A single leucine lies at the heart of this site on a PqqD family protein from Bacteroidia. Its backbone pairs with the short strand of a 71-residue minibinder, and both of the binder's helices rest against it.

Target sequence: MDIETLYKLKSRFATLSIGSELILVPITANVAKMNELFTLNETGKFIWENIKENTTVLDLENSMIETFSVDNITAKRDIDLFLNKLATIFGQ

Starting binder sequence: SEEDRRAAERLAELYGEIYAILRAIGEADLSDITSAEMPGEYYEELRRWLEREVRRLRRRLRRFRGRHPPR

Folding the sequences together gives this model.
Amino acid sequence: MDIETLYKLKSRFATLSIGSELILVPITANVAKMNELFTLNETGKFIWENIKENTTVLDLENSMIETFSVDNITAKRDIDLFLNKLATIFGQ
Amino acid sequence: SEEDRRAAERLAELYGEIYAILRAIGEADLSDITSAEMPGEYYEELRRWLEREVRRLRRRLRRFRGRHPPR
């Protein structure tokens, strides 16, 4: 899933911040979609909240490096894994 | 619709309490994204199920705290 697609996806969820985590509930789900609720941990919440209309992958990587004190290889890997998990869950 | 958004927000609050309790007893998954399947066909049915689960988990949390008192 690319960043533009994720940005557009955000409007399909109601969200609730719980400490450092985020709860997602689909707004326009039918019965099958309403059977799944999602929790993002601190990293996932950060990625979700830091994607705006024109955010680049590099912007997001730099933000993660600064916030979590990780190297660029780790930041890129974590972003790629998160986007791939979202594609698997919501692309189907 | 605005009604669907409001209903989803209420589900988020109930699920958030469930997740917070599971974290407190050490059973929450801490990966970057976690899903939970809930029984139910409609918002009202899911809401009632979540309310029952919240009550069940509150009792379970009390038993857990009885064995692992805070310090």

All structures and binding effects described here are inferred by computation, and none has been measured.

That leucine is the target's Leu37. The binder's strand and flanking loops make backbone hydrogen bonds to it and to target Asn35, Thr39 and Asn41, while the first helix lies across target Glu21, Ile23, Val25 and Ile27. Each design makes replacements in the parent sequence, meaning the best binder so far.

Y19R replaces Tyr19 of the binder's first helix, which lies against target Glu21, Ile23 and Thr39. Introducing it is predicted to raise binding to the target. Arg19 still touches Ile23 and Thr39 and forms a salt bridge with Glu21, although binder Asp4 eases away from target Ile27. Arginine probably suits this spot because its long stem can pack while its tip pairs with the acid. Y19R joins the parent sequence.

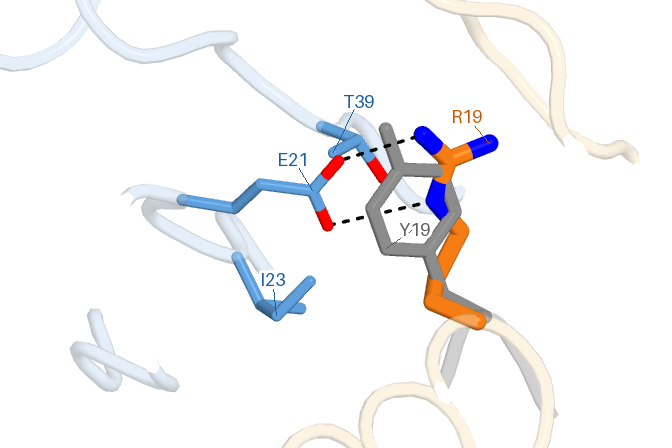
Y19R, with the old side chain in gray, the new one in orange and target Glu21, Ile23 and Thr39 in blue. The close-ups each come from a single predicted structure, whose polar contacts are dashed; the text follows the consensus of the predictions, so the two can differ.

I33F/M38L alters binder Ile33, a strand residue nestled among target Leu40, Lys85, Leu86 and Ile89, and binder Met38, a loop residue touching target Asn35 and Leu37. Predicted binding by this variant falls far behind that of the parent sequence. No reliable bound arrangement emerges. A phenyl ring may be too large for the space around position 33, but either replacement could be responsible.

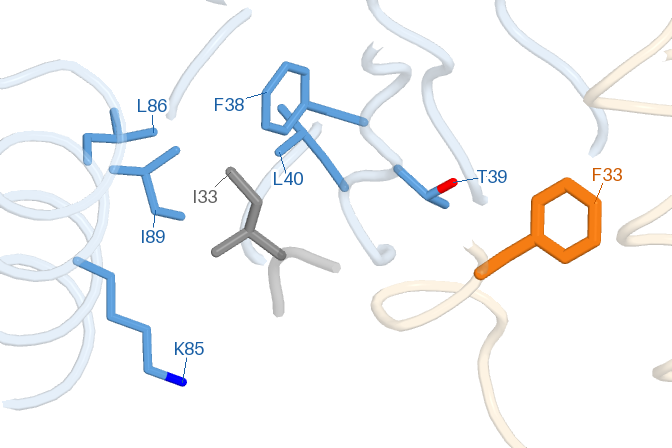
I33F overlaid on the parent's pose, near target Leu40, Lys85, Leu86 and Ile89.

R19G removes the binder side chain that pairs with target Glu21 and touches Ile23 and Thr39. Edited this way, the binder is expected to bind much less strongly, and its position on the target becomes uncertain. Glycine offers neither charge nor packing, and its flexibility may also weaken the helix.

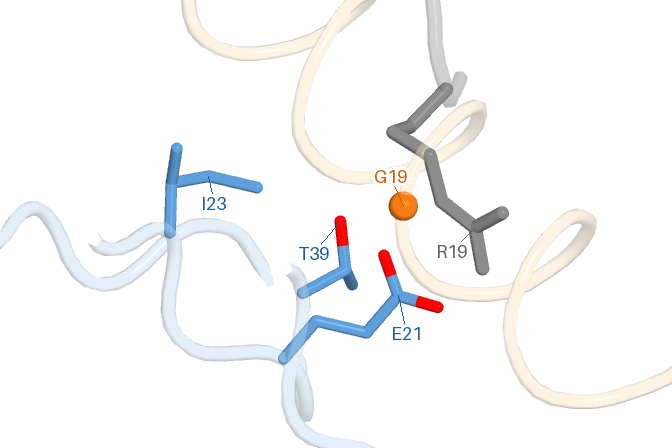
R19G overlaid on the parent's pose, beside target Glu21, Ile23 and Thr39.

A8R/L30Y changes binder Ala8, which faces target Val25 and Ile27 from the first helix, and binder Leu30, whose loop backbone hydrogen-bonds to target Asn41. Introducing the pair is predicted to lower binding sharply, leaving no dependable model of the complex. A long, charged arginine plausibly fits badly against two nonpolar residues, though its effect cannot be separated from the tyrosine's.

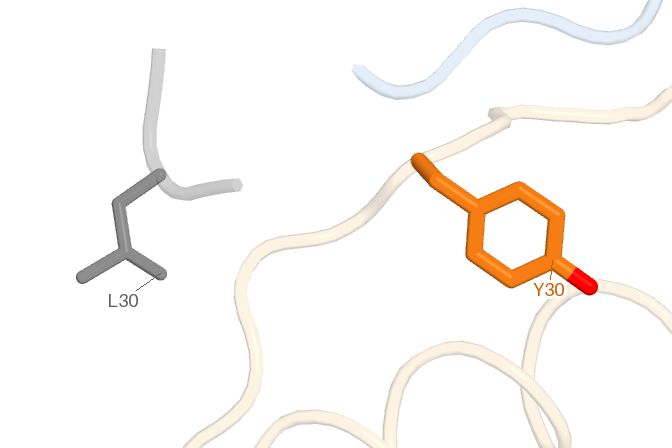
L30Y overlaid on the parent's pose, with no target residue near enough to be drawn.

D4W replaces Asp4, near the start of the binder's first helix, which only grazes target Ile27. Computed binding by the variant trails that of the parent sequence by a wide margin. It has no trustworthy placement, and so faint an original contact explains little. The bulky indole may crowd the target, or the helix may miss an acid near its amino terminus.

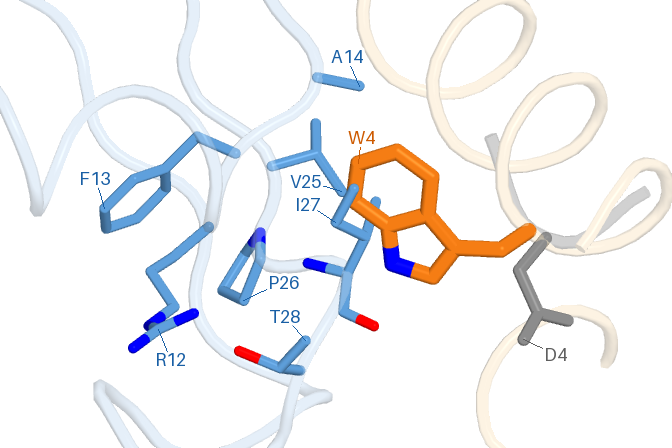
D4W overlaid on the parent's pose, near target Arg12, Phe13, Ala14 and Ile27.

Y15L/S35Y replaces binder Tyr15, which reaches from the first helix to target Ile23 and Leu37, and binder Ser35, which meets target Phe38 from the strand. With these replacements, the binder is predicted to bind far less strongly. No convincing complex results. Lost aromatic packing at position 15 and crowding at position 35 are both plausible causes.

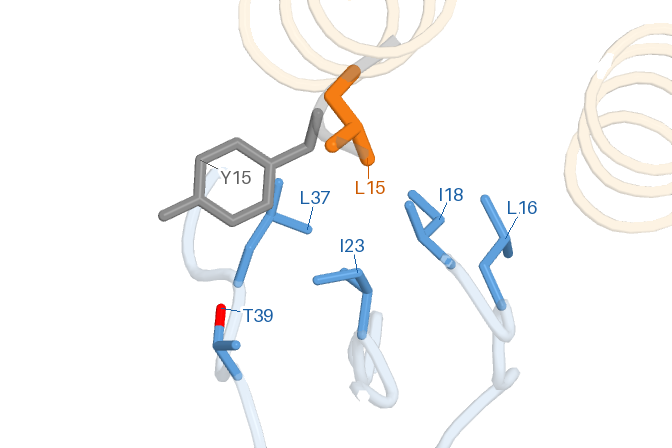
Y15L among target Leu16, Ile18, Ile23, Leu37 and Thr39.

T34V changes Thr34 in the binder's strand, whose backbone pairs with that of target Thr39. Introducing it raises predicted binding. Val34 makes the same backbone hydrogen bond, so the contacts do not explain the gain. Valine keeps the branched shape that strands favor while exchanging a hydroxyl for a methyl group. T34V is carried forward.

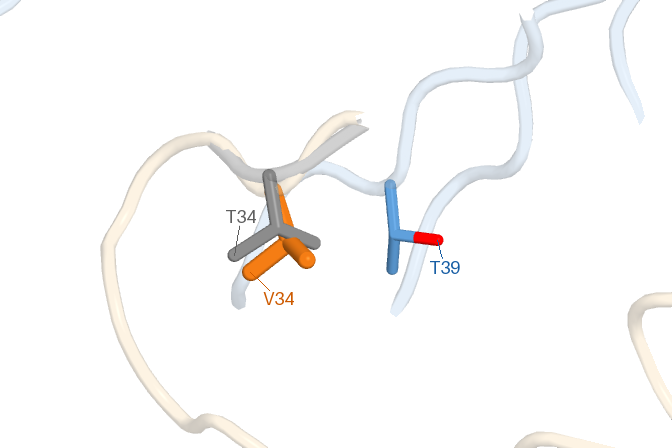
T34V next to target Thr39.

M38V/Y42N alters two binder loop residues: Met38, which hydrogen-bonds through its backbone to target Asn35 and leans on Asn35 and Leu37, and Tyr42, which has no lasting contact with the target. Modelled binding by the variant surpasses that of the parent sequence. Val38 keeps the backbone bonds and the Leu37 contact, and Asn42 brushes target Met34. Elsewhere, binder Arg19 settles against target Ile23, and binder Ala12 loses touch with target Leu16. Valine may stiffen the end of the strand, but neither replacement can be credited alone. Both enter the parent sequence.

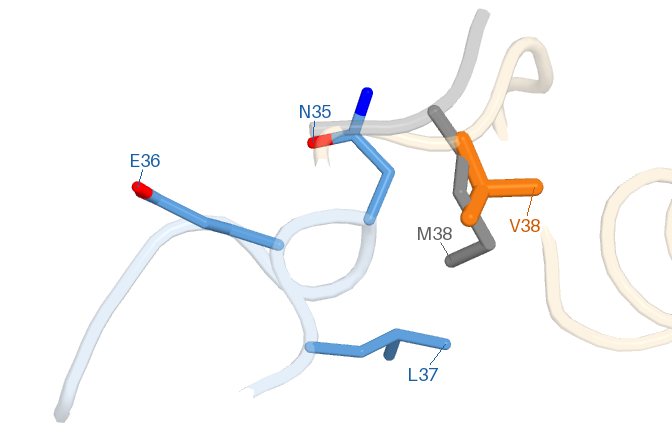
M38V beside target Asn35, Glu36 and Leu37.

A8I enlarges binder Ala8, whose methyl group sits against target Val25 and Ile27. If the binder is edited this way, it is expected to bind much less strongly, with no well-defined position on the target. Isoleucine matches the nonpolar character of this patch, so the likelier problem is room, since the helix seems to lie very close to the target here.

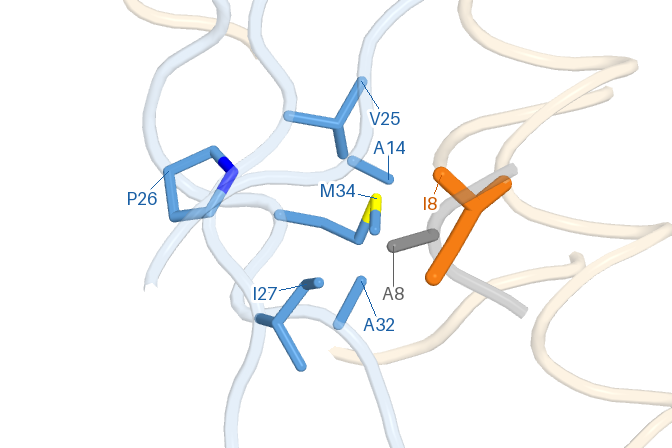
A8I with target Ala14, Val25, Pro26, Ile27 and Met34.

A8V gives the same binder alanine, facing target Val25 and Ile27, just two more carbons. Introducing it is predicted to lower binding greatly, and again no reliable complex is obtained. Even valine appears too wide, and its branching next to the backbone is also less favorable in a helix.

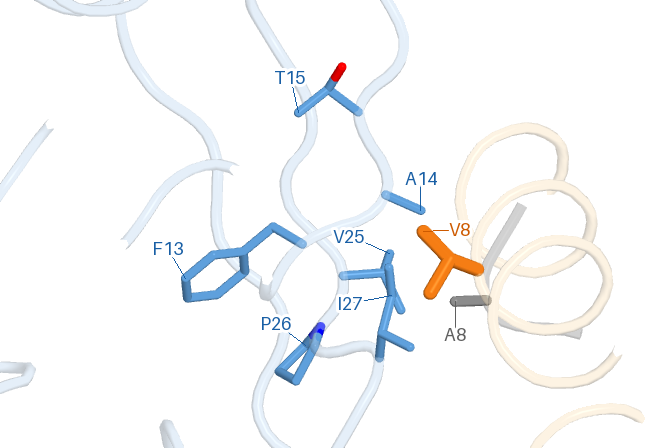
A8V overlaid on the parent's pose, near target Ala14, Val25, Pro26 and Ile27.

R5I/N42V replaces binder Arg5, which lies along target Ile27 from the first helix, and binder Asn42, which skims target Met34. Predicted binding by the variant is far below that of the parent sequence. The bound arrangement is too uncertain to interpret. Both replacements exchange polar side chains for branched nonpolar ones, which might disturb the helix, the loop or both.

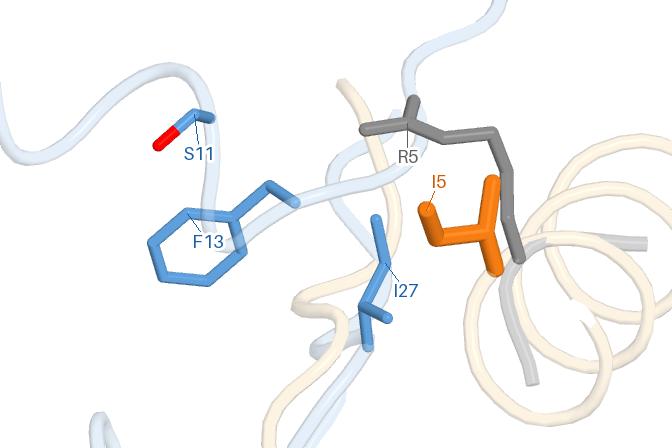
R5I overlaid on the parent's pose, beside target Ser11, Phe13 and Ile27.

S35I/Y43F changes binder Ser35, which touches target Phe38, and Tyr43 of the binder's second helix, which contacts target Met34 and hydrogen-bonds to the backbone of Pro26 and Ile27. So edited, the binder is predicted to bind more strongly. Ile35 spans target Glu36, Phe38 and Ile89, while Phe43 gives up the hydrogen bonds and rests on Ile27 and Met34. Binder Arg5 and Asp32 gain hydrogen bonds to the target's Ser11 backbone and Asn41, respectively, and binder Glu13 and Arg19 lose some packing. Broader nonpolar contact is a plausible source of the gain. Both replacements are kept.

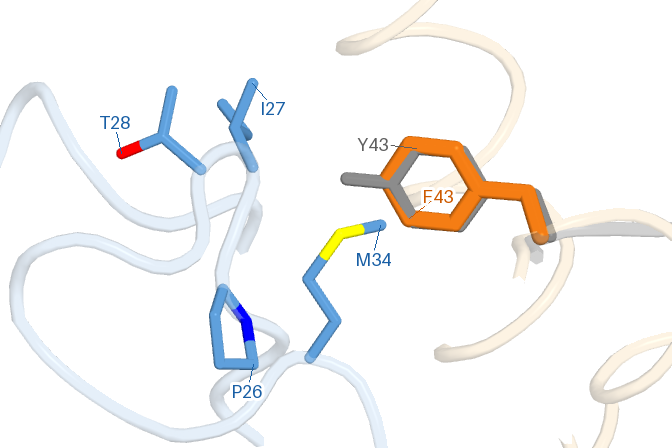
Y43F beside target Pro26, Ile27, Thr28 and Met34.

A36I replaces Ala36 in the binder's strand, the backbone partner of target Leu37. Introducing it leaves predicted binding about where it was. Ile36 keeps the pairing and adds side-chain contact with Leu37, and hydrogen bonds appear from binder Tyr15 to target Thr39 and from binder Glu37 to target Asn35. Extra contacts need not bring a net benefit, and the parent sequence keeps alanine.

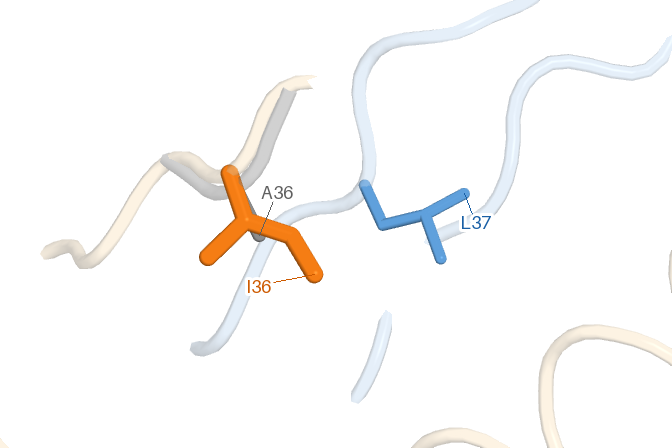
A36I next to target Leu37.

S31Y/A36L changes binder Ser31, a loop residue in glancing contact with target Asn41, along with that same alanine opposite target Leu37. Computed binding by the variant lags far behind that of the parent sequence, and no clear placement is found. Because isoleucine is tolerated at position 36, size alone there is an unlikely cause. Leucine's different shape or the new tyrosine may be responsible.

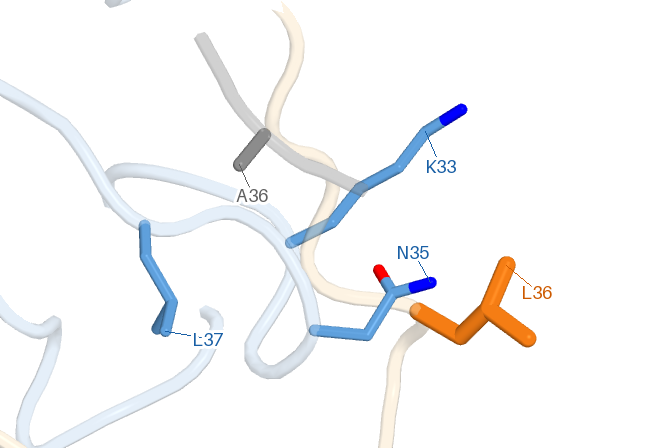
A36L overlaid on the parent's pose, near target Lys33, Asn35 and Leu37.

E37K/F43Y reverses the charge of binder Glu37, a strand residue that just reaches target Asn35, and returns a hydroxyl to binder Phe43, which lies on target Ile27 and Met34. The edited binder is expected to bind about as strongly, and the parent sequence stands. Lys37 contacts target Glu36, and Tyr43 regains its hydrogen bonds to the target backbone. Unless the two effects cancel, the hydroxyl matters little, which hints that Ile35 supplies the earlier gain.

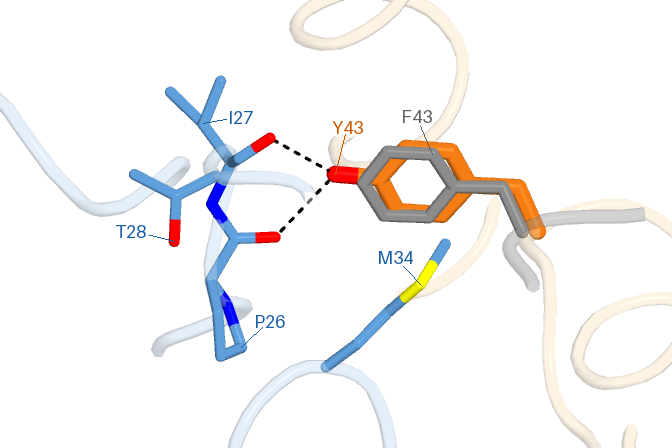
F43Y beside target Pro26, Ile27, Thr28 and Met34.

A8G removes the methyl group of binder Ala8, which now rests on target Val25. Introducing it is predicted to leave binding intact. Gly8 lightly touches target Ala14, Val25 and Ile27, while binder Arg5 gains a hydrogen bond to the backbone of target Phe13 and binder Glu13 meets target Leu16. Smallness therefore seems to be the main requirement at position 8. Alanine stays in the parent sequence.

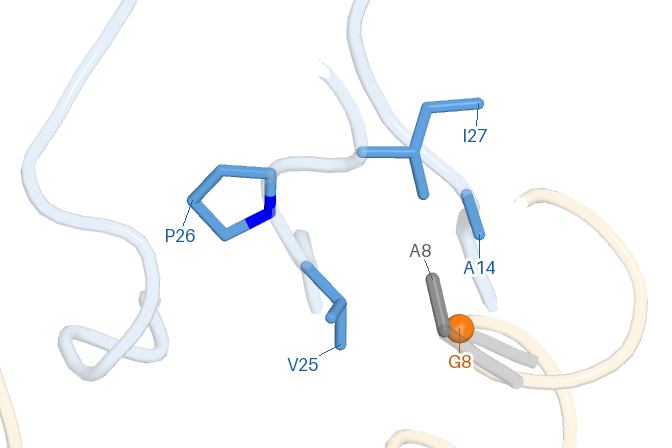
A8G with target Ala14, Val25, Pro26 and Ile27.

I35F/E37I alters two binder strand residues: Ile35, set against target Glu36, Phe38 and Ile89, and Glu37, at the edge of target Asn35. Predicted binding by the variant falls far short of the parent sequence's, without a credible bound structure. Both designs with an aromatic ring at position 35 fare poorly, suggesting limited space, although each carries a second replacement.

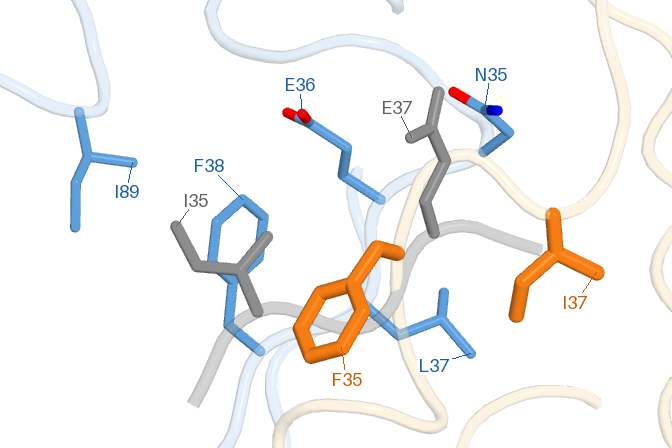
I35F/E37I overlaid on the parent's pose, near target Asn35, Glu36, Leu37, Phe38 and Ile89.

A8Y/A12M enlarges two alanines one turn apart on the binder's first helix, Ala8 against target Val25 and Ala12 against target Leu16. With both replaced, the binder is expected to bind far less strongly, and it cannot be placed with any certainty. Tyrosine would exceed the apparent size limit at position 8, so little can be concluded about the methionine.

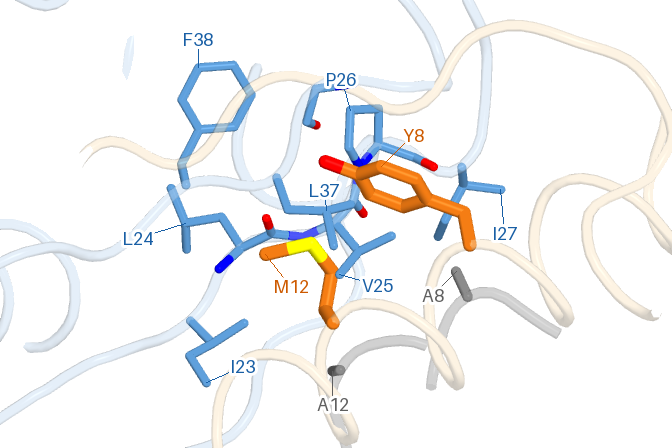
A8Y/A12M overlaid on the parent's pose, near target Ile23, Val25, Ile27 and Leu37.

F43L replaces the ring of binder Phe43, which covers target Ile27 and Met34. Introducing it leaves modelled binding essentially unchanged. Leu43 makes only faint contact with Met34, and binder Arg19 regains its contact with target Thr39. An aromatic ring thus seems dispensable here, but with no clear gain the parent sequence keeps phenylalanine.

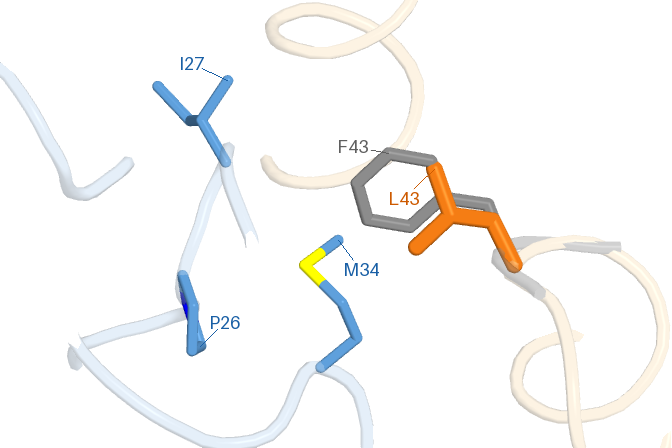
F43L beside target Pro26, Ile27 and Met34.

The best design overall carries Y19R/T34V/S35I/M38V/Y42N/Y43F. Its predicted binding is far better than that of the starting sequence, and its interface is modelled with confidence.

Final binder sequence: SEEDRRAAERLAELYGEIRAILRAIGEADLSDIVIAEVPGENFEELRRWLEREVRRLRRRLRRFRGRHPPR

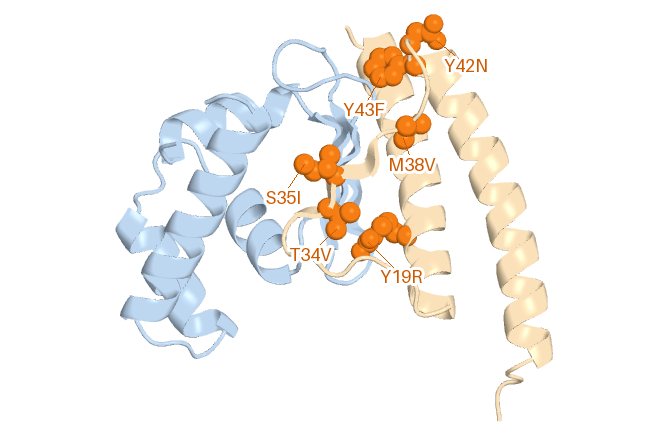
The whole final complex, with the target in pale blue, the binder in pale orange and side chains that differ from the start as orange spheres.

For this target, the predictions favor a binder whose backbone at positions 32, 34, 36 and 38 pairs with target Asn41, Thr39, Leu37 and Asn35. Branched nonpolar side chains suit this stretch: the binder's Ile33 among target Leu40, Phe82, Lys85 and Ile89, its Ile35 against target Phe38 and Ile89, and valines at 34 and 38. Position 36 accepts alanine or isoleucine. Binder Tyr15 and Leu50 help cover target Leu37, though neither is tested alone.

Around this core, the favored design pairs opposite charges, with binder Arg19 and Arg23 at target Glu21 and binder Asp32 at target Lys85. Binder position 8, over target Val25, does best with alanine or glycine, whereas position 43, near target Met34, appears to take phenylalanine, tyrosine or leucine about equally.

The predictions most clearly disfavor side chains larger than alanine at binder position 8, glycine at 19 and tryptophan at 4. Aromatic rings at 33 or 35, and the loss of binder Arg5 or Tyr15, also call for caution, although that evidence comes only from paired replacements.